Side-chain substitutions in a minibinder against a KaiB family protein

The target was a circadian clock KaiB family protein from an Actinomycetota bacterium.

Target sequence: MNVGDEMATYSYRIYVVANRPSSRAALDNLRALCEASVPGDYELEVVDVLHQPDRAEVARIMVTPTVVKLAPLPRRRVIGDLSDRRLAAIALDLFGHEDEATRGGMR

Starting binder sequence: SIDSLSDEELRELVEAFLDHLESRGFEVNRRRSLRNLRRMRRIIRENGGIHPPPYVYPDDDEQ

The two are predicted to dock like this:
């Protein structure tokens, strides 16, 4: 059984309206944050609320773009286009992963 | 403070916040937002009001 061996540690989902500039910006910013912080160790799912309205309703999405950190716990939810990348990294628990070498020497 | 607002005042504040989000190019589900005023109040409170400077608005669940 392969459970756990191929799973990314970080899992994010972004709810968008695909043809809106703010949604494209949010997706680009989220992808860049994950690549900078946890390259190779994240999964990213895009949900277009117009194509999958039931999923947006179950998740109680009130505004797009909205990003949800699904794993690891705790869950985080953020509304917006993530254009303030430092604040976005903090809000999505990605801030402390930017540079492992500068974390006070703990391994 | 936002916690002492009447229901009508809170609804007006949420409408203003949604207008602000739309002005930033976001899509809002106004009906769902107005059905969830307590959650909207928390979002607005966590962001310091209806015109926060950053384009990142925490919306964490609360028990």
């Amino acid at each position: 059984m392969n459970v756990g061996d191929e799973m990314a540690t970080y899992s994010y989902r972004i709810y968008v309206v695909a043809n809106r500039p703010s949604s494209r910006a949010a997706l680009d910013n989220l992808r860049a944050l994950c690549e900078a912080s946890v390259p190779g160790d994240y999964e990213l799912e895009v949900v277009d609320v117009l194509h999958q309205p039931d999923r947006a309703e179950v998740a109680r999405i009130m505004v797009t773009p909205t990003v949800v950190k699904l794993a690891p716990l705790p869950r985080r939810r953020v509304i917006g286009d993530l254009s303030d990348r430092r604040l976005a990294a903090i809000a999505l628990d990605l801030f402390g992963h930017e540079d492992e070498a500068t974390r006070g020497g703990m391994r | 403070s936002i916690d002492s607002l009447s229901d009508e005042e809170l609804r007006e504040l949420v409408e203003a916040f949604l207008d602000h989000l739309e002005s930033r190019g976001f899509e809002v589900n106004r009906r769902r937002s107005l059905r969830n005023l307590r959650r909207m109040r928390r979002i607005i409170r966590e962001n310091g009001g209806i015109h926060p400077p950053p384009y990142v608005y925490p919306d964490d669940d609360e028990q």

All structures and outcomes were computed, and none was measured experimentally.

The first round introduced Asp60Glu, and predicted binding deteriorated relative to the starting design, which remained the reference. The binder's Asp60 had formed a salt bridge with the target's Arg76 and a hydrogen bond to the backbone of Arg77, whereas glutamate made no lasting contact. Because the charge was preserved, the extra methylene probably put the carboxylate out of position.

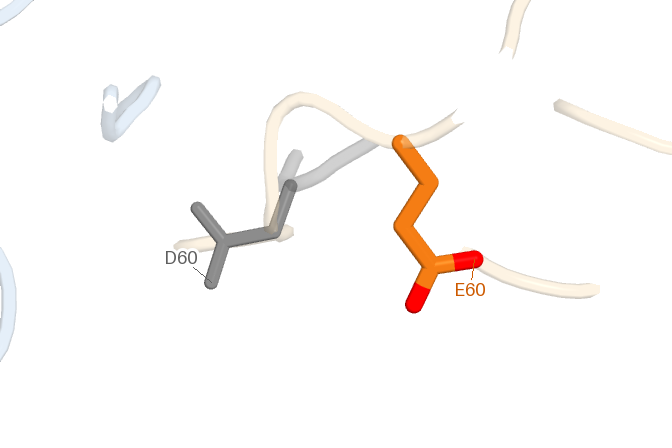
Asp60Glu is shown with the old side chain in gray and the new in orange; target residues, blue in the close-ups, were too distant to be drawn here. Each close-up shows one of several predicted models, with close polar atoms joined by dashes; some don't hold up in repeat predictions, and the text doesn't count them.

The variant Asn36Asp/Tyr55Ser had lower predicted affinity than the reference. Asp36 replaced a hydrogen bond to the target's Arg60 with a salt bridge and reached Met62, while Ser55 kept tyrosine's backbone pairing with the target's Asp81 and Leu82. However, the binder's Arg35 now lay against the like-charged Arg60, and its Arg32 lost several contacts. Neither substitution could be blamed individually.

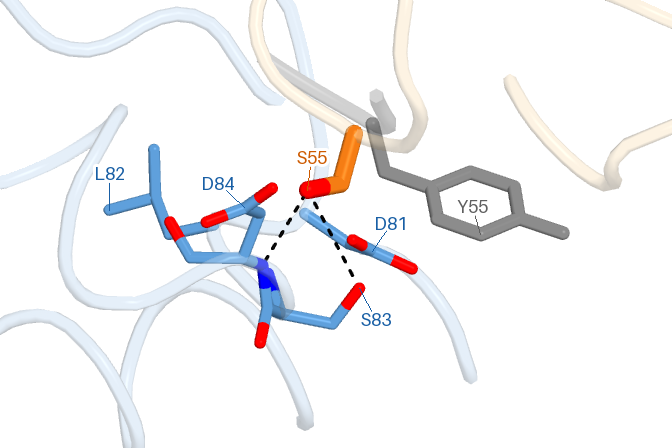
Tyr55Ser is shown with target residues Asp81, Leu82, Ser83 and Asp84.

With Asn36Gln in place, modeled binding was far stronger, and this variant became the reference. The longer amide gave up the hydrogen bond to the target's Arg60 and rested against Met62. The whole pose also shifted: the binder's Phe26 reached the target's Ile79, and its Arg31 formed a salt bridge with Glu57. The binder's strand slid along the target's, so that Tyr55 paired with Ile79 and Tyr57 with Arg77. Since Asp36 had also touched Met62, the gain may have owed more to this rearrangement than to that one contact.

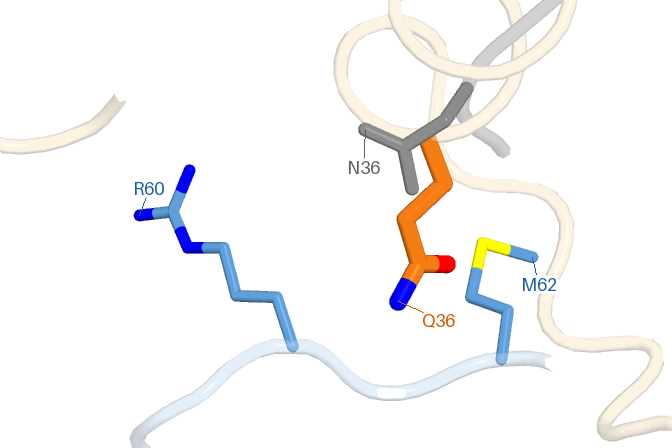
Asn36Gln is shown with target residues Arg60 and Met62.

Pro53Trp/Tyr55Trp was predicted to weaken binding greatly, and the binder could no longer be placed reliably. Pro53 had only grazed the target's Ile79 and Gly80, while Tyr55 had made backbone hydrogen bonds with Ile79. Two bulky indoles, together with the loss of a rigid proline, may have disturbed the start of the paired strand.

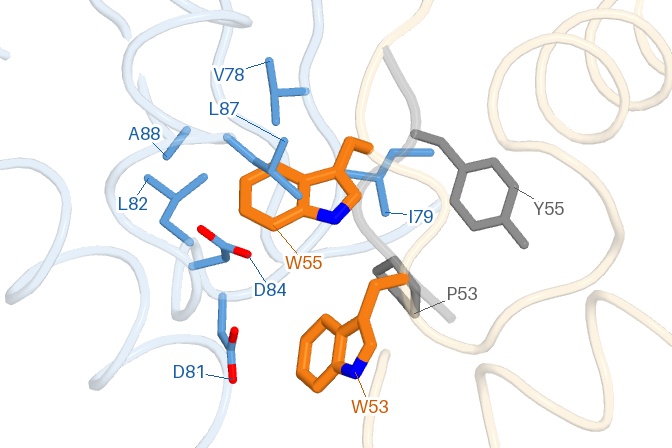
Pro53Trp/Tyr55Trp is shown with target residues including Val78, Ile79, Asp81 and Leu87.

When Val28Ala/Val56Ala was modeled, the complex was severely destabilized and its geometry became uncertain. Val28 had contacted the target's Val63, and Val56 had lain against Arg76, Val78 and Ala91. Alanine covers less nonpolar surface and favors strands less than valine does, so either change could have been responsible.

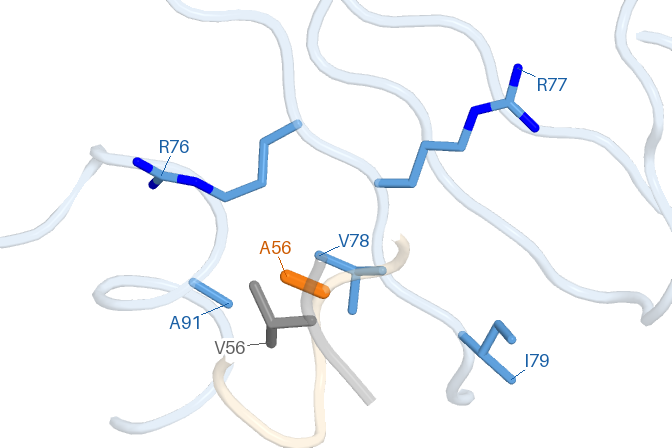
Val56Ala is laid onto the earlier pose, with target residues including Arg76, Val78 and Ala91.

Once Phe26His/Glu62Asp was in the sequence, expected affinity was much lower, and no dependable binding mode emerged. Phe26 had nestled among the target's Ser22, Val63, Pro65, Ile79 and Gly80, a largely nonpolar site that would probably suit an imidazole poorly. The binder's Glu62 had only brushed the target's Arg60, making histidine the likelier, though unproven, cause.

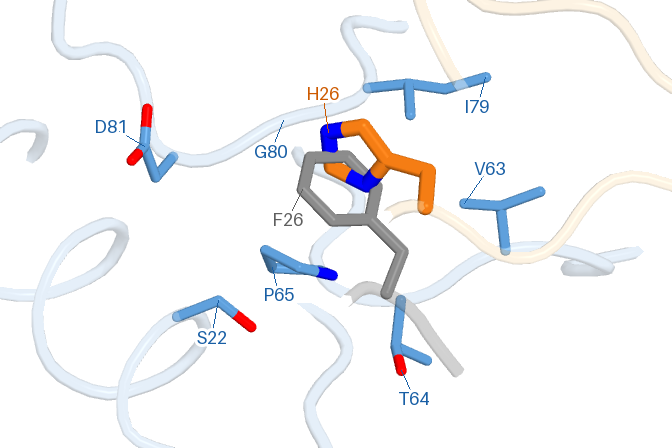
Phe26His is shown with target residues including Ser22, Val63, Pro65 and Ile79.

For Pro58Ile, predicted binding deteriorated sharply. Proline had made marginal contact with the target's Arg75, and isoleucine instead reached Ala91. Meanwhile the binder's Asp59 lost its backbone pairing with Arg75, and its Ile43 left the target's Ile79. Proline may therefore have mattered for shaping the end of the strand, a role that added nonpolar contact could not replace.

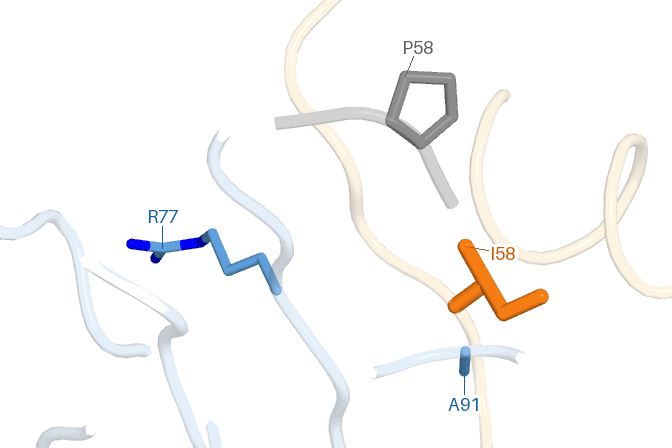
Pro58Ile is shown in the new pose with target residues Arg77 and Ala91.

The variant Tyr57Arg/Pro58Glu showed a large fall in computed affinity and had no well-defined position on the target. Tyr57 had paired with the backbone of the target's Arg77 and lain against both that residue and Ile79. Arginine would bring a positive charge beside Arg77, and the apparently important Pro58 was again removed, so the two effects could not be separated.

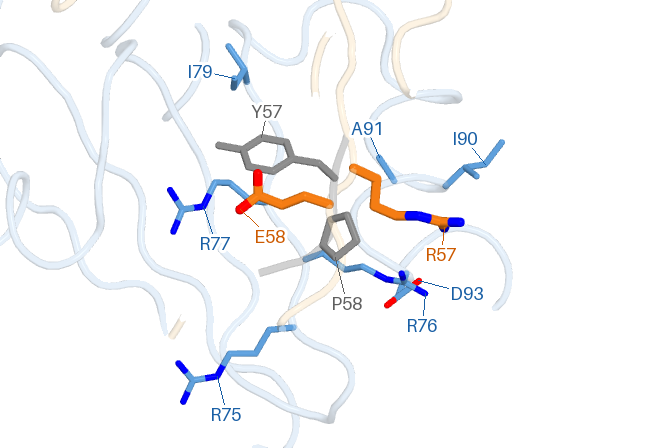
Tyr57Arg/Pro58Glu is shown with target residues including Arg75, Arg76, Arg77 and Ile79.

With Phe26Asn in place, predicted binding was far weaker, and the model did not settle on a trustworthy arrangement. This substitution tested position 26 alone. A small polar amide presumably could not replace the phenyl ring against the target's Val63, Pro65 and Ile79, in keeping with the histidine variant.

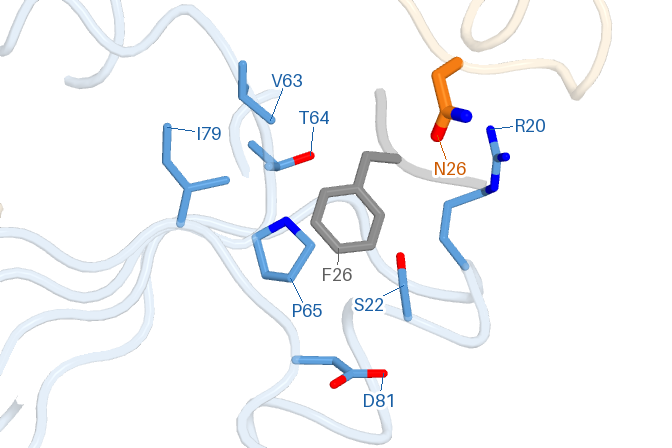
Phe26Asn is laid onto the earlier pose, with target residues including Ser22, Val63, Pro65 and Ile79.

Arg31Trp/Glu62Asn was expected to weaken binding substantially. Trp31 touched the target's Ile61 but forfeited the salt bridge to Glu57, and the binder's Asn62 lost glutamate's faint contact with the target's Arg60. The binder's Asp59 also lost its salt bridge and backbone pairing with Arg75. The new aromatic contact apparently did not offset these losses.

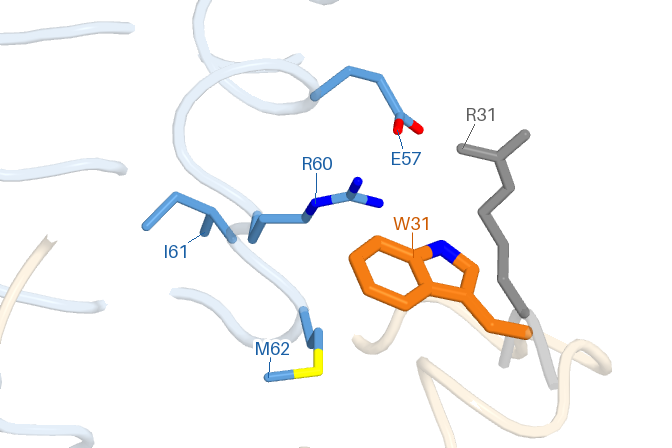
Arg31Trp is shown with target residues Glu57, Arg60, Ile61 and Met62.

When Gln36Val/Asp61Asn was modeled, the complex was strongly destabilized, leaving the binder's placement in doubt. Gln36 had rested on the target's Met62, and the short, branched valine may have lacked the necessary reach or backbone preference. The binder's Asp61 had only skimmed the target's Arg60, but losing its negative charge could also have contributed.

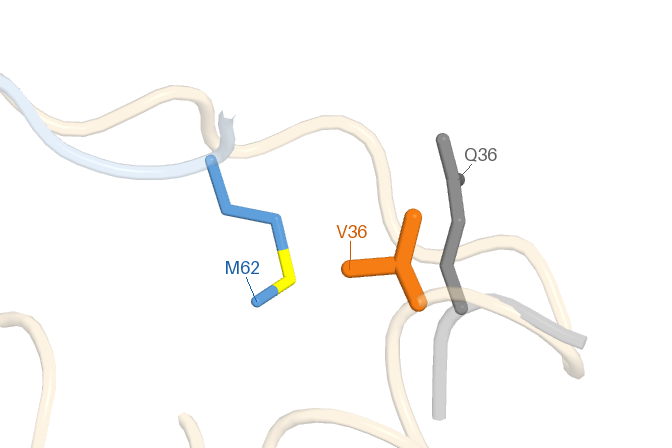
Gln36Val is shown with target residue Met62.

Once Phe26Tyr/Asn29Gly was in the sequence, predicted affinity was about the same, and the reference was retained. Tyr26 kept most of the ring contacts and added a hydrogen bond to the backbone of the target's Asp81. Gly29 preserved the backbone pairing with the target's Met62 but lost asparagine's packing there, and the salt bridge from the binder's Arg31 disappeared. Gains and losses may have canceled.

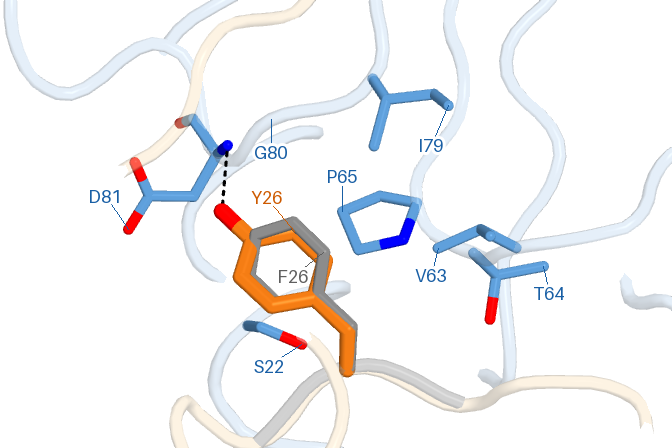
Phe26Tyr is shown with target residues including Val63, Pro65, Ile79 and Asp81.

For Pro54Glu, computed binding deteriorated greatly, and no reliable complex was obtained. Pro54 had sat at the fringe of the target's Val78, Ile79, Gly80 and Leu87. Such light contacts hardly explained the result, although glutamate may have loosened the approach to the strand or put a charge beside nonpolar surface.

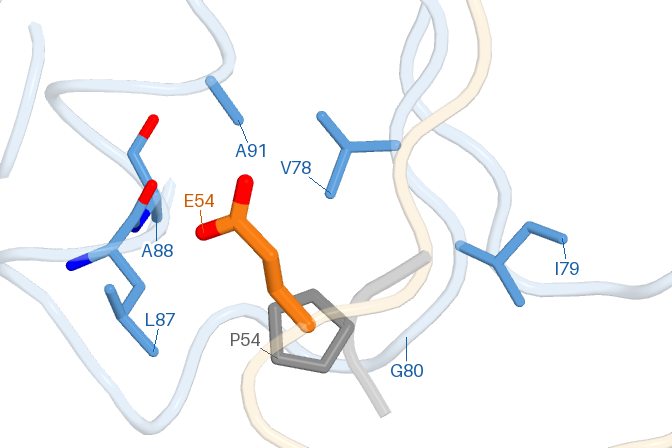
Pro54Glu is shown with target residues including Val78, Ile79, Gly80 and Leu87.

The variant Arg35Leu/Val56Tyr had much lower predicted affinity. Leu35 removed a like-charge pairing with the target's Arg60 but made no persistent contact itself. Tyr56 still touched the target's Val78 and Ala91 but no longer Arg76, and the binder's Arg31 lost its salt bridge as Arg32 returned to the interface. The ring may have been too large for valine's site, though neither change was isolated.

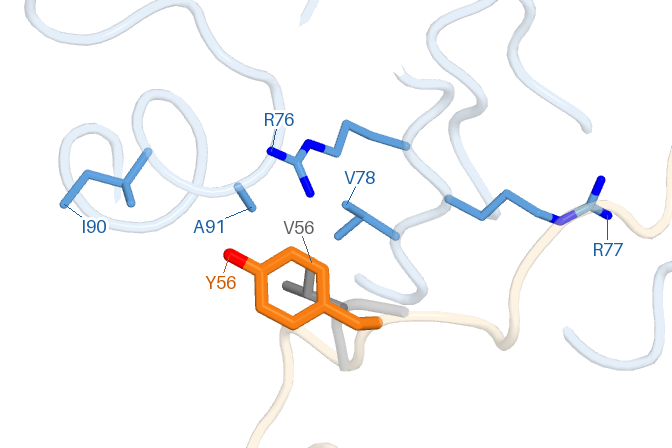
Val56Tyr is shown with target residues including Arg76, Val78 and Ala91.

With Arg31Glu in place, modeled binding was far weaker, and the binder's orientation was unresolved. The charge reversal replaced a salt bridge to the target's Glu57 with a likely repulsion. The bridge had been lost without net penalty in Phe26Tyr/Asn29Gly, so its absence alone was probably not the explanation.

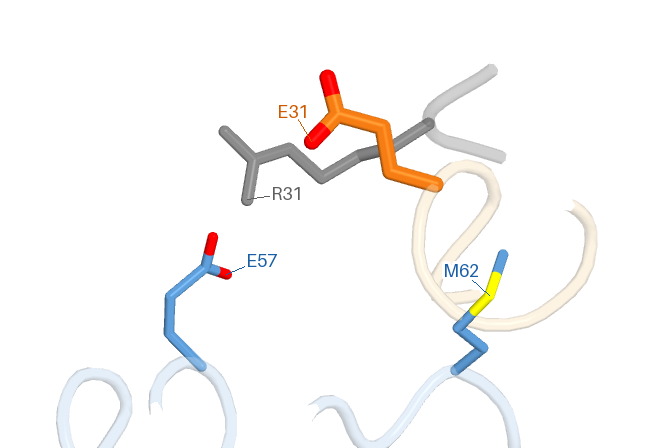
Arg31Glu is laid onto the earlier pose, with target residues Glu57 and Met62.

Leu21Ala was predicted to weaken binding markedly. Leucine had lain against the target's Val63, which alanine scarcely reached. Although the binder's Phe17 now touched Val63, its Val28 lost that contact, and its Phe26 and Ile43 both left the target's Ile79. Leu21 thus appeared to support a wider nonpolar cluster.

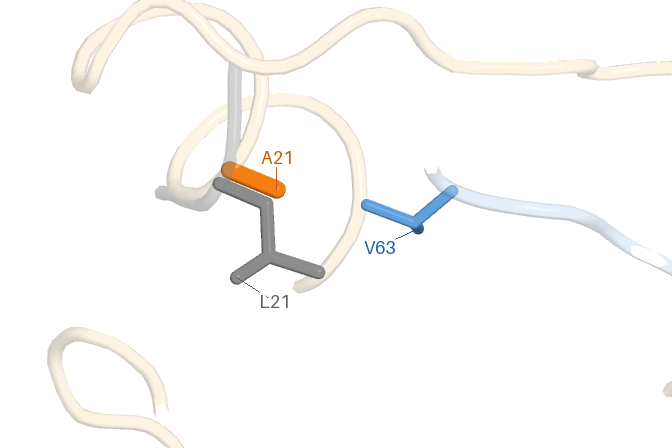
Leu21Ala is shown with target residue Val63.

When Phe26Tyr/Glu27Trp was modeled, the complex was stabilized, and this variant became the reference. Tyr26 kept all of phenylalanine's contacts and again bonded to the backbone of the target's Asp81. Trp27 gave up a salt bridge with the target's Arg20 but kept the backbone pairing with Thr64, and it spread from Val17 and Arg20 onto Val49, Leu50 and Thr64. Covering this mostly nonpolar patch plausibly helped, although the shares of the two substitutions were unknown.

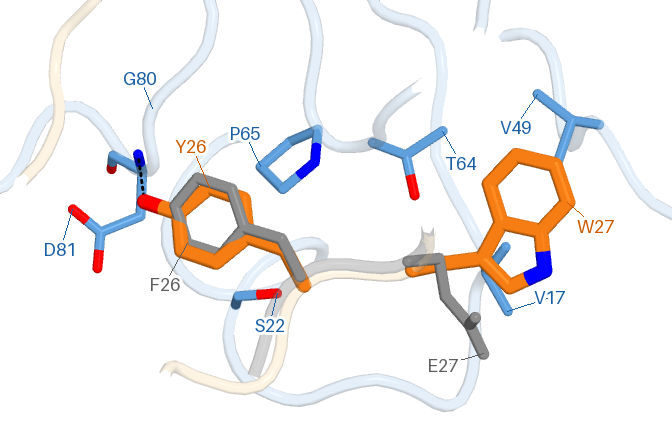
Phe26Tyr/Glu27Trp is shown with target residues including Val17, Val49, Thr64 and Asp81.

Once Arg32Ala/Ser33Ala was in the sequence, expected affinity was higher, and the reference was updated again. Neither original residue had held a consistent contact in the preceding model. Ala33 now lay against the target's Met62 and Ala32 grazed it, while the binder's Val28 recovered a contact with Val63 lost in the previous round. The alanines may have steadied their helix and offered methionine a more nonpolar surface.

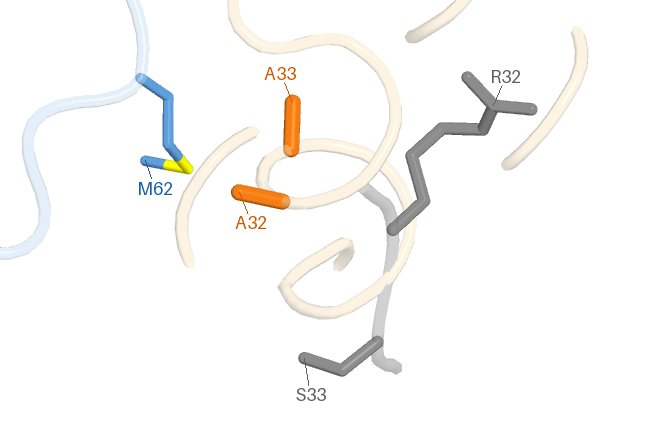
Arg32Ala/Ser33Ala is shown in the new pose with target residue Met62.

For Tyr26Val, predicted binding deteriorated steeply. Valine touched only the target's Val63, losing Ser22, Pro65, Ile79, Gly80 and the hydrogen bond to Asp81, and the binder's Trp27 no longer reached Leu50. Nonpolar character alone seemed insufficient at a site that had accommodated only the larger six-membered rings.

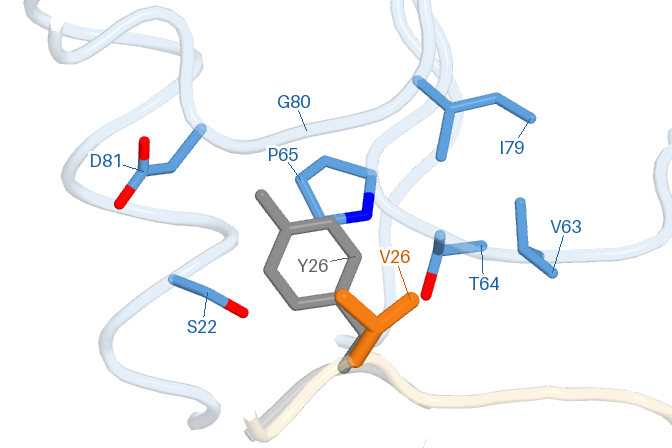
Tyr26Val is shown with target residues including Val63, Pro65, Ile79 and Asp81.

The best design overall carried Phe26Tyr/Glu27Trp/Arg32Ala/Ser33Ala/Asn36Gln. It was predicted to bind far better than the starting design, through a confidently modeled interface.

Final binder sequence: SIDSLSDEELRELVEAFLDHLESRGYWVNRRAALRQLRRMRRIIRENGGIHPPPYVYPDDDEQ

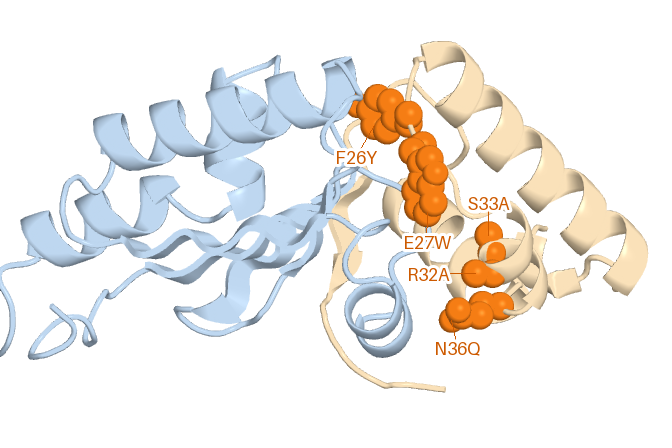
The final complex is shown with the target in pale blue, the binder in pale orange and the side chains that differ from the start as orange spheres.

The predictions favored a binder that paired its backbone with two stretches of the target: Trp27 and Asn29 with the target's Thr64 and Met62, and Tyr55, Tyr57 and Asp59 with its Ile79, Arg77 and Arg75. Around these pairings, they favored tyrosine or phenylalanine at binder position 26, tryptophan at 27 over the target's Val17, Val49 and Leu50, and leucine at 21 against its Val63. The target's Met62 was best served by glutamine at 36 and the alanine pair at 32 and 33. The preferred strand kept valine at 56 against the target's Val78 and Ala91, prolines at 54 and 58, and aspartate at 59 facing the target's arginines.

The predictions disfavored small or strongly polar residues at binder position 26, a shortened side chain at 21, glutamate at 31 near the target's Glu57, and replacement of Pro54 or Pro58. More tentatively, because the changes came in pairs, they argued against shrinking Val28 and against altering the size or charge of strand residues 55 to 57. A new salt bridge or nonpolar contact did not by itself improve predicted binding, and preserving the backbone pairing and the surrounding nonpolar cluster appeared to matter more.